# Side-chain swaps in a minibinder against a PA domain-containing protein

The target was a PA domain-containing protein.

Target sequence: MVMKKQPTDIIYSFILYTFHLSSYVVLTYGGANTLHLMDGTSTAEIINGDIFFEIVDPVELEYTYRIRPAKDFGAPFNESFHVKNIPLVPVNPRYGCKAPDNLDDVEGNVAFVERGECSFKTKCIVAEKAGAKAVIISDIDHSSEDYFIEMIDDNTNEEVNIPAAYLMGKNGLMIMKTLQRLNRNYAIINLPVNLTFTPVHKMNQPPWLGW

Starting minibinder: MELEELLQKLKQAGFDPAEIAKKNGRTEEELRALAEALYRKGKEEGKSEDEIYQRVLYLLVMADDPERLARLREFLGVPPLTEEERRRDRALSA

In silico complex, binder last:
């Protein structure tokens, strides 16, 4: 047995030597990124243009969620973009490749769209035509649920003039399933919330991260 | 807070383990065993009672997803499914 002197335990290629040896962690298992979630390294990664929203209703989801803006398309989440106490609405059909059947819920609000069946940009064009103020896209496929996906342009000539961001699939899946079990059509959110100077242990992150 | 008290709070919030097990073709014992493992692991990791409650809530929300429950079992290090349970899960995934 090797005790690292350590901090901790484990994923050896991960420290890859890019670092930083200040890791702490754990045995681990696979996913090098999961080893570091609770040790403070996430604050530096958050600064890479990631932003946060919070769910204020229902209480079962009342946490703060990290999202990553699209890289090559969509409007920026600039300093004038703020929405407060606004519905986050899962679109129907869920992939957002066609005009939503629940247009009345989507219009004027934030669309929540699942990855698949069409490009990220198409989903945003469809949501914008439905009157959404922003789009959050999540890939709830188990192979992607623990990672952020860089959303890139499909190189078509259409433009997207609303902001779009990716939500890690584990969080997207929890939001979707909890709303379904509560028989709710949407959550109520604030986007963005400013956590720039908030210590990691006070960020009110979902408790299921890391499992 | 003890596990039984936590499960009673979830039941009162509309997440009854017995009812959820039945709806998803599982036994209540199976879900309770996973909830106990989550509870124990959360205590070992120093998680607050609210965080442990929400992890058990996540289990109950995801009880209809055999693949995710299999990942959870691996994460928790719990015993493998029986052959009957594996047969059930293959049917639910089809």

All structures and outcomes here were predicted rather than measured, so real binding may differ.

## 1. K23->E and D50->K

The variant with K23->E and D50->K was predicted to leave this binder better able to bind the target. Neither original residue had a stable partner across the interface. After the charge reversals, E23 on binder helix 2 formed a salt bridge with target R181, and K50 on helix 4 formed one with target E62. Better charge matching probably helped, though the credit could not be divided. This variant became the parent, the design on which further swaps were made.

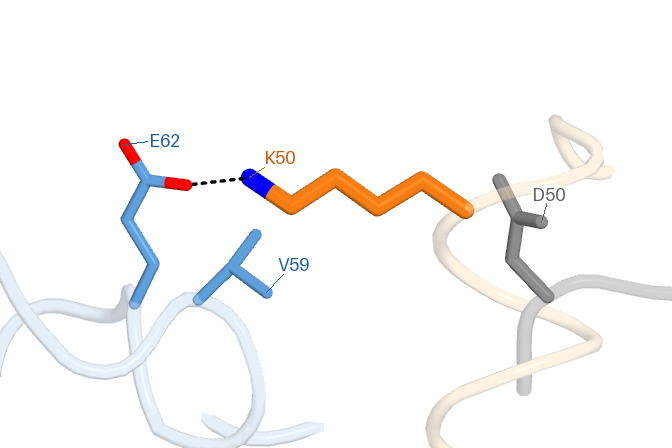
D50->K beside target V59 and E62, with the old side chain gray, the new one orange and target residues blue. These views use one predicted model apiece and draw its polar contacts as dashes; only those that persist from model to model count as bonds in the text.

## 2. F75->N

As a result of F75->N, predicted affinity toward the target was reduced. F75 on binder helix 5 had rested against target W211, whereas asparagine made no lasting contact, and binder R71 also came off that tryptophan. A small polar amide was presumably a poor substitute for a phenyl ring against the broad indole surface. The parent was kept.

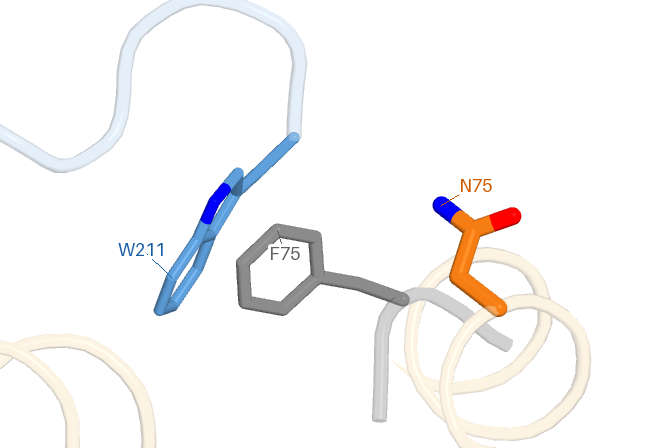
F75->N shown with target W211.

## 3. L57->R

Variant L57->R behaved in the model as a compromised binder. L57 on binder helix 4 had lain against target E60 and M174. Arginine might look like a partner for that glutamate, but the variant could not be placed reliably on the target, so no new contacts explained the loss. The long, charged side chain may have been hard to accommodate. The swap was dropped.

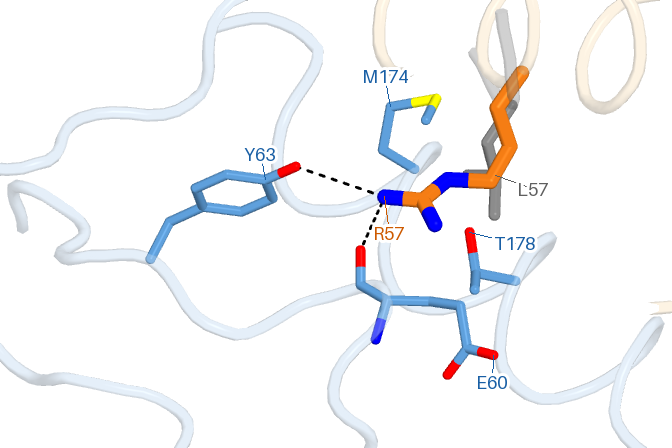
L57->R among target E60, Y63, M174 and T178.

## 4. M62->R

For M62->R, the computed verdict was an impaired binder. M62 on binder helix 4 had covered target L173 and M174, while arginine kept only L173. Farther off, binder F75 lost target W211. Flexible, nonpolar methionine likely suited this hydrophobic patch better than a positive charge did, especially with target K170 and K177 nearby. M62 stayed.

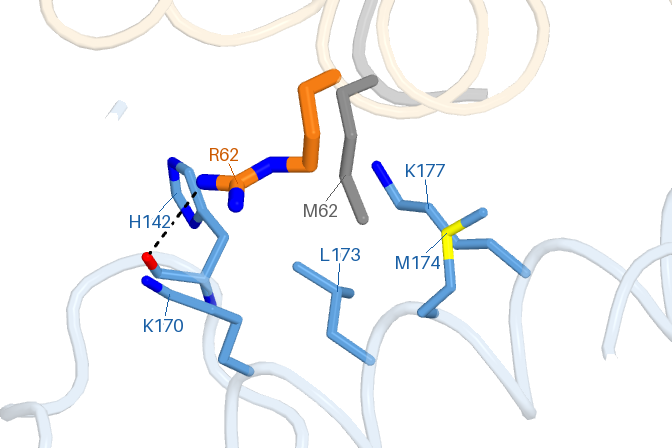
M62->R with target K170, L173, M174 and K177.

## 5. E74->D

Per the model, binding after E74->D moved neither up nor down relative to the parent. This position on binder helix 5 had no consistent target contact with either acid, so shortening the side chain while keeping its charge apparently mattered little. Binder Q54 slipped off target E60 at no evident cost. The parent was retained.

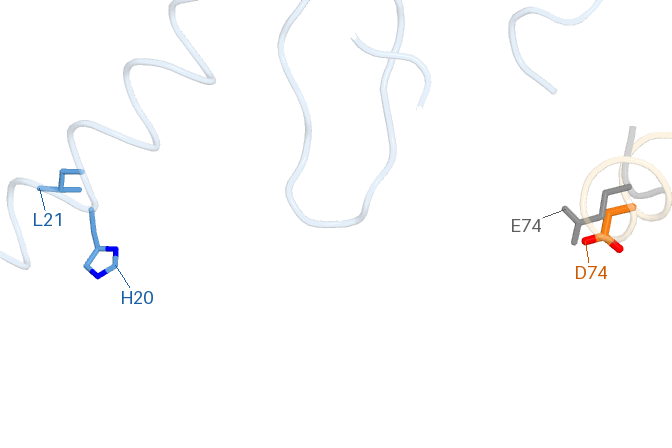
E74->D shown with target H20 and L21.

## 6. R68->A

The R68->A variant was expected to leave this binder far better able to bind the target. R68 on binder helix 5 had pressed against target K170, placing positive charges side by side. Alanine still touched K170, binder M62 and D65 gained contact with it, and D65 formed a salt bridge to it. The charge of binder R71 also no longer sat near that lysine.

Removing bulk and repulsion together plausibly let K170 settle among more suitable partners. This variant became the parent.

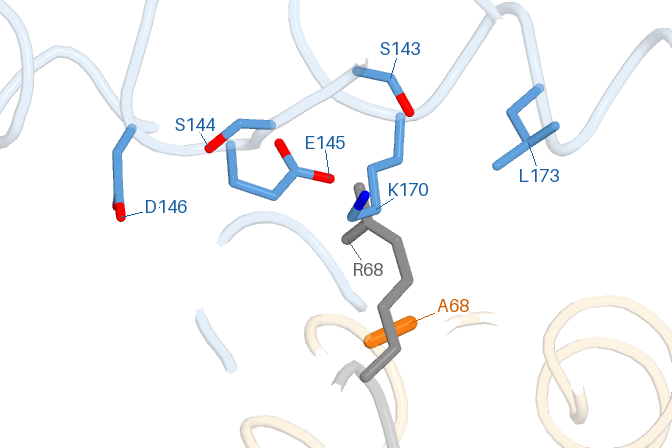
R68->A near target K170, L173 and the stretch from S143 to D146.

## 7. L7->I and F75->E

With L7->I and F75->E, a large amount of predicted affinity was lost. Position 7 on binder helix 1 had no steady partner before or after. E75 only grazed target W211, where phenylalanine had sat firmly. Binder E67 also lost its hydrogen bond to target S144, and binder R71 again approached the like charge of target K170. Trading the ring for an acid seemed the likelier cause, although L7->I could have disturbed the binder's own fold. Neither swap was kept.

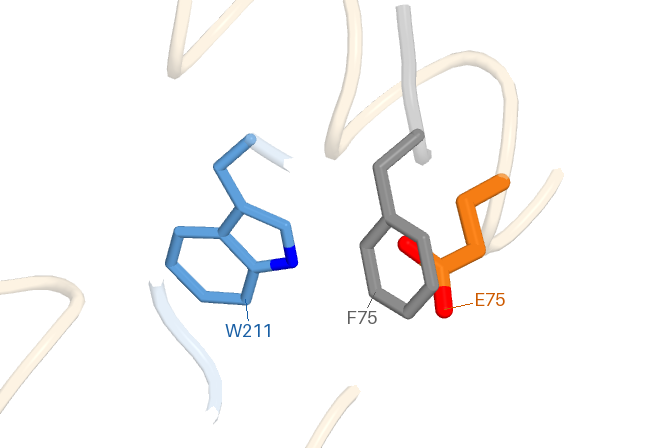
F75->E next to target W211.

## 8. Y58->R and D64->S

The variant carrying Y58->R and D64->S behaved as a severely compromised binder in the prediction. Y58 on binder helix 4 had nestled among target M174, W208 and W211, and D64 in the following loop had paired with target K177. The new complex was too uncertain for its contacts to be read. Putting a charge into a hydrophobic cluster and removing a salt bridge could each have hurt. The parent stood.

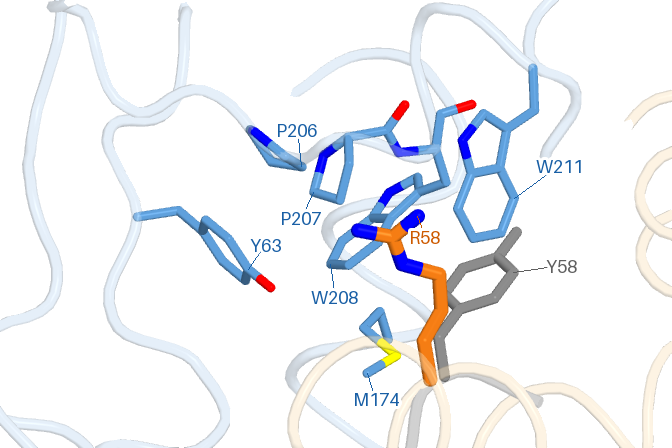
Y58->R, with the variant laid onto the parent's pose, among target Y63, M174, W208 and W211.

## 9. K50->M and R71->L

For K50->M with R71->L, the modelled verdict was a badly impaired binder. On binder helix 4, M50 kept the contact with target V59 but gave up the salt bridge to E62. On helix 5, L71 still met target W211, yet lost the hydrogen bond to its backbone and the contact with target E145. Both replacements preserved some nonpolar contact, which suggested that the charged tip of one or both original residues mattered. Both swaps were discarded.

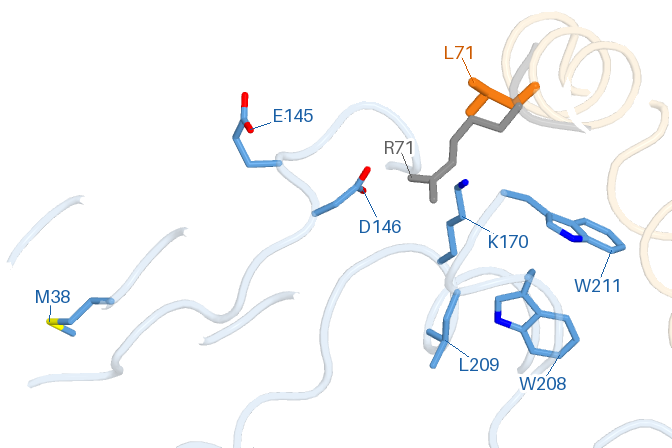
R71->L with target E145, D146, K170 and W211.

## 10. L72->F and F75->R

Per the model, binding after L72->F and F75->R moved sharply downward from the parent. Both positions on binder helix 5 still contacted target W211, and R75 added a hydrogen bond to the backbone of target G210. Elsewhere, binder D65 lost its salt bridge to target K170, and binder E67 its hydrogen bond to target S144. The larger or longer side chains may have shifted the helix at the expense of those interactions. The parent was unchanged.

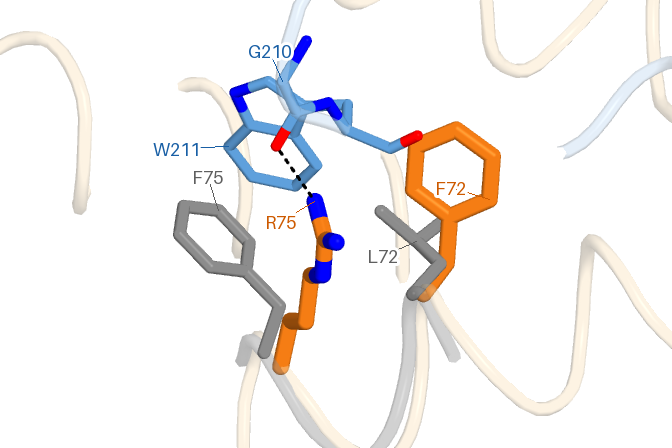
L72->F and F75->R by target G210 and W211, with the parent laid onto the new pose.

## 11. F15->L and L57->A

Together, F15->L and L57->A were predicted to leave the binder better able to bind. L15, in the loop after binder helix 1, lay against target R181 and L182 just as phenylalanine had. A57 on helix 4 kept the contact with target E60, and binder V61 newly reached target T178. Smaller side chains may have allowed a closer fit, consistent with the poor result for arginine at 57, but neither swap was tested alone. Both went into the new parent.

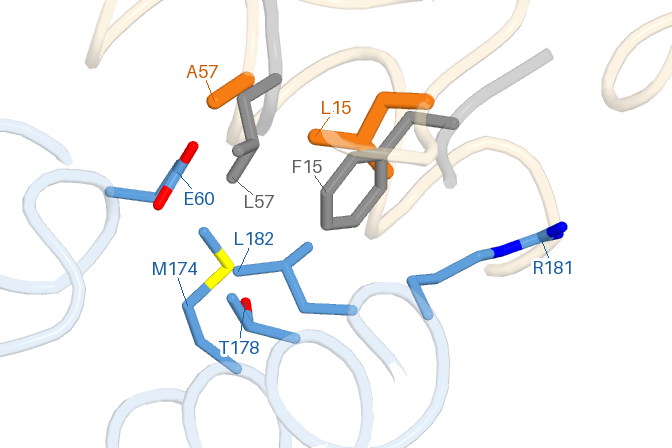
F15->L and L57->A with target E60, M174, T178, R181 and L182.

## 12. I20->F and F75->E

Following I20->F and F75->E, computed affinity toward the target fell. On binder helix 2, F20 leaned on target R181 as isoleucine had. E75 had no stable contact, leaving target W211 without its phenyl partner, and binder R71 lost its salt bridge to target D146. The resemblance to F75->N pointed toward position 75, without clearing I20->F. Neither swap went forward.

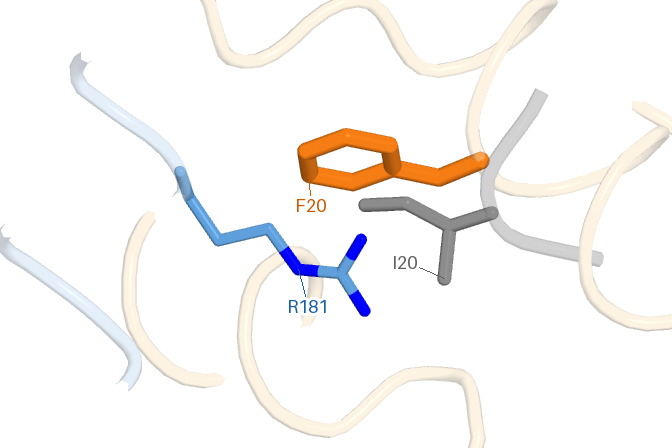
I20->F alongside target R181.

## 13. A13->F and A68->L

The variant with A13->F and A68->L was modelled as a heavily compromised binder. A13 on binder helix 1 had only brushed target E60 and L182, and phenylalanine remained peripheral while also skimming R181. On helix 5, L68 lost alanine's light contact with target K170, and the salt bridge from binder R71 to target D146 disappeared.

These modest changes did not fully explain so large a drop. Since both arginine and leucine at 68 appeared in poorer designs than alanine, space there may have been limited. The parent was kept.

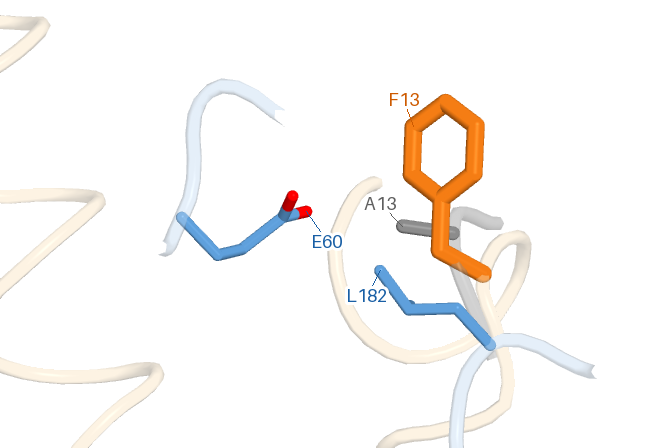
A13->F near target E60 and L182.

## 14. A13->D and L15->V

For A13->D with L15->V, the predicted verdict was an equivalent binder. D13 on binder helix 1 gained firmer contact with target L182 but brought its negative charge near target E60. In the adjoining loop, the shorter V15 only just reached target R181 and L182. Binder Q54 meanwhile gained a hydrogen bond to the backbone of target E62. Small gains and losses may have cancelled, and the swaps were not adopted.

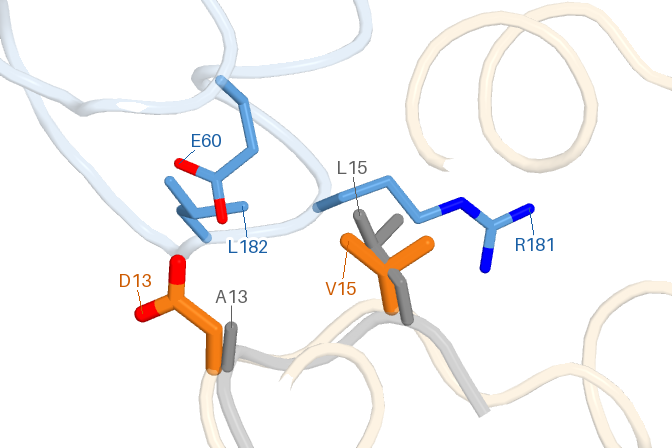
A13->D and L15->V with target E60, R181 and L182.

## 15. I20->F and Y58->H

In the model, binding after I20->F and Y58->H moved far below that of the parent. Binder F20 again kept the contact with target R181. H58 on helix 4 retained tyrosine's partners, target M174, W208 and W211, and added hydrogen bonds to target Y63 and the backbone of E60.

However, binder A57, M62 and R71 parted from target E60, L173 and D146, respectively. The smaller, more polar ring may have seated the helix differently, although that swap was not isolated. The extra hydrogen bonds did not rescue the variant, and it was set aside.

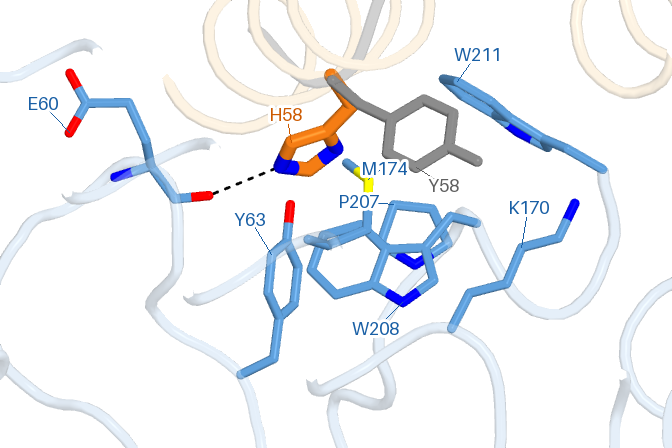
Y58->H among target E60, Y63, M174, W208 and W211.

## 16. G14->V and F75->E

The variant combining G14->V and F75->E was expected to leave the binder less able to bind. Position 14, in the loop after binder helix 1, stayed at the fringe, with valine faintly touching target N183 as well as R181. E75 once more failed to hold target W211, and binder R55 lost that tryptophan too. This fitted a preference for phenylalanine at 75, though replacing a flexible loop glycine could have carried its own cost. Neither swap was retained.

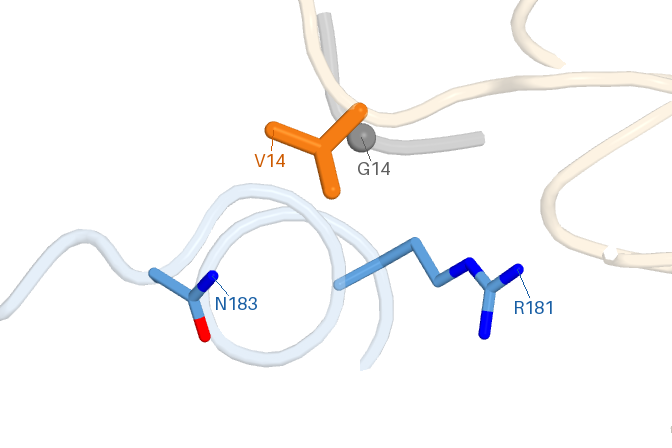
G14->V beside target R181 and N183.

## 17. E51->Q

As a result of E51->Q, predicted affinity was neither gained nor lost. Position 51 on binder helix 4 had no persistent target partner as either acid or amide, so its charge probably contributed little. A new hydrogen bond from binder Q54 to the backbone of target E62 brought no apparent benefit, and the parent remained.

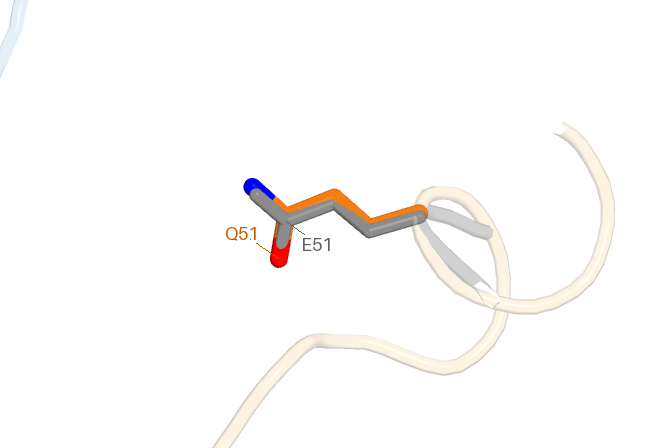
E51->Q, with no target residue close enough to be drawn.

## The best design and what the target wanted

The best design was variant 11, which carried F15->L, K23->E, D50->K, L57->A and R68->A. It was predicted to bind far better than the start, and its interface was modelled with confidence.

Final sequence: MELEELLQKLKQAGLDPAEIAKENGRTEEELRALAEALYRKGKEEGKSEKEIYQRVAYLLVMADDPEALARLREFLGVPPLTEEERRRDRALSA

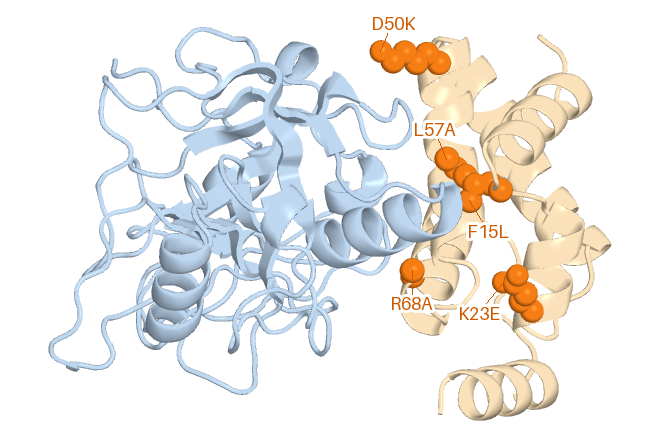
The whole final complex, with the target pale blue, the binder pale orange and side chains that differ from the start as orange spheres.

The predictions favored a hydrophobic center. Binder Y58 sat against target M174, W208 and W211, binder V61 and M62 lay along the target helix around M174, and binder L72 and F75 met target W211. Around that center they favored complementary charges: binder acids at 23, 64 and 65 facing target R181, K177 and K170, and binder bases at 50 and 71 facing target E62 and D146.

They also favored small side chains in places, most clearly alanine at binder position 68. Alanine at 57 and leucine at 15 were supported only as a pair, while conservative swaps at the noncontacting positions 51 and 74 made no clear difference.

The predictions argued against arginine at binder positions 57, 62 and 68, and against polar or charged replacements for F75. On the weaker evidence of paired swaps, they also disfavored replacing Y58, putting leucine at 68, or stripping the charges from K50 and R71.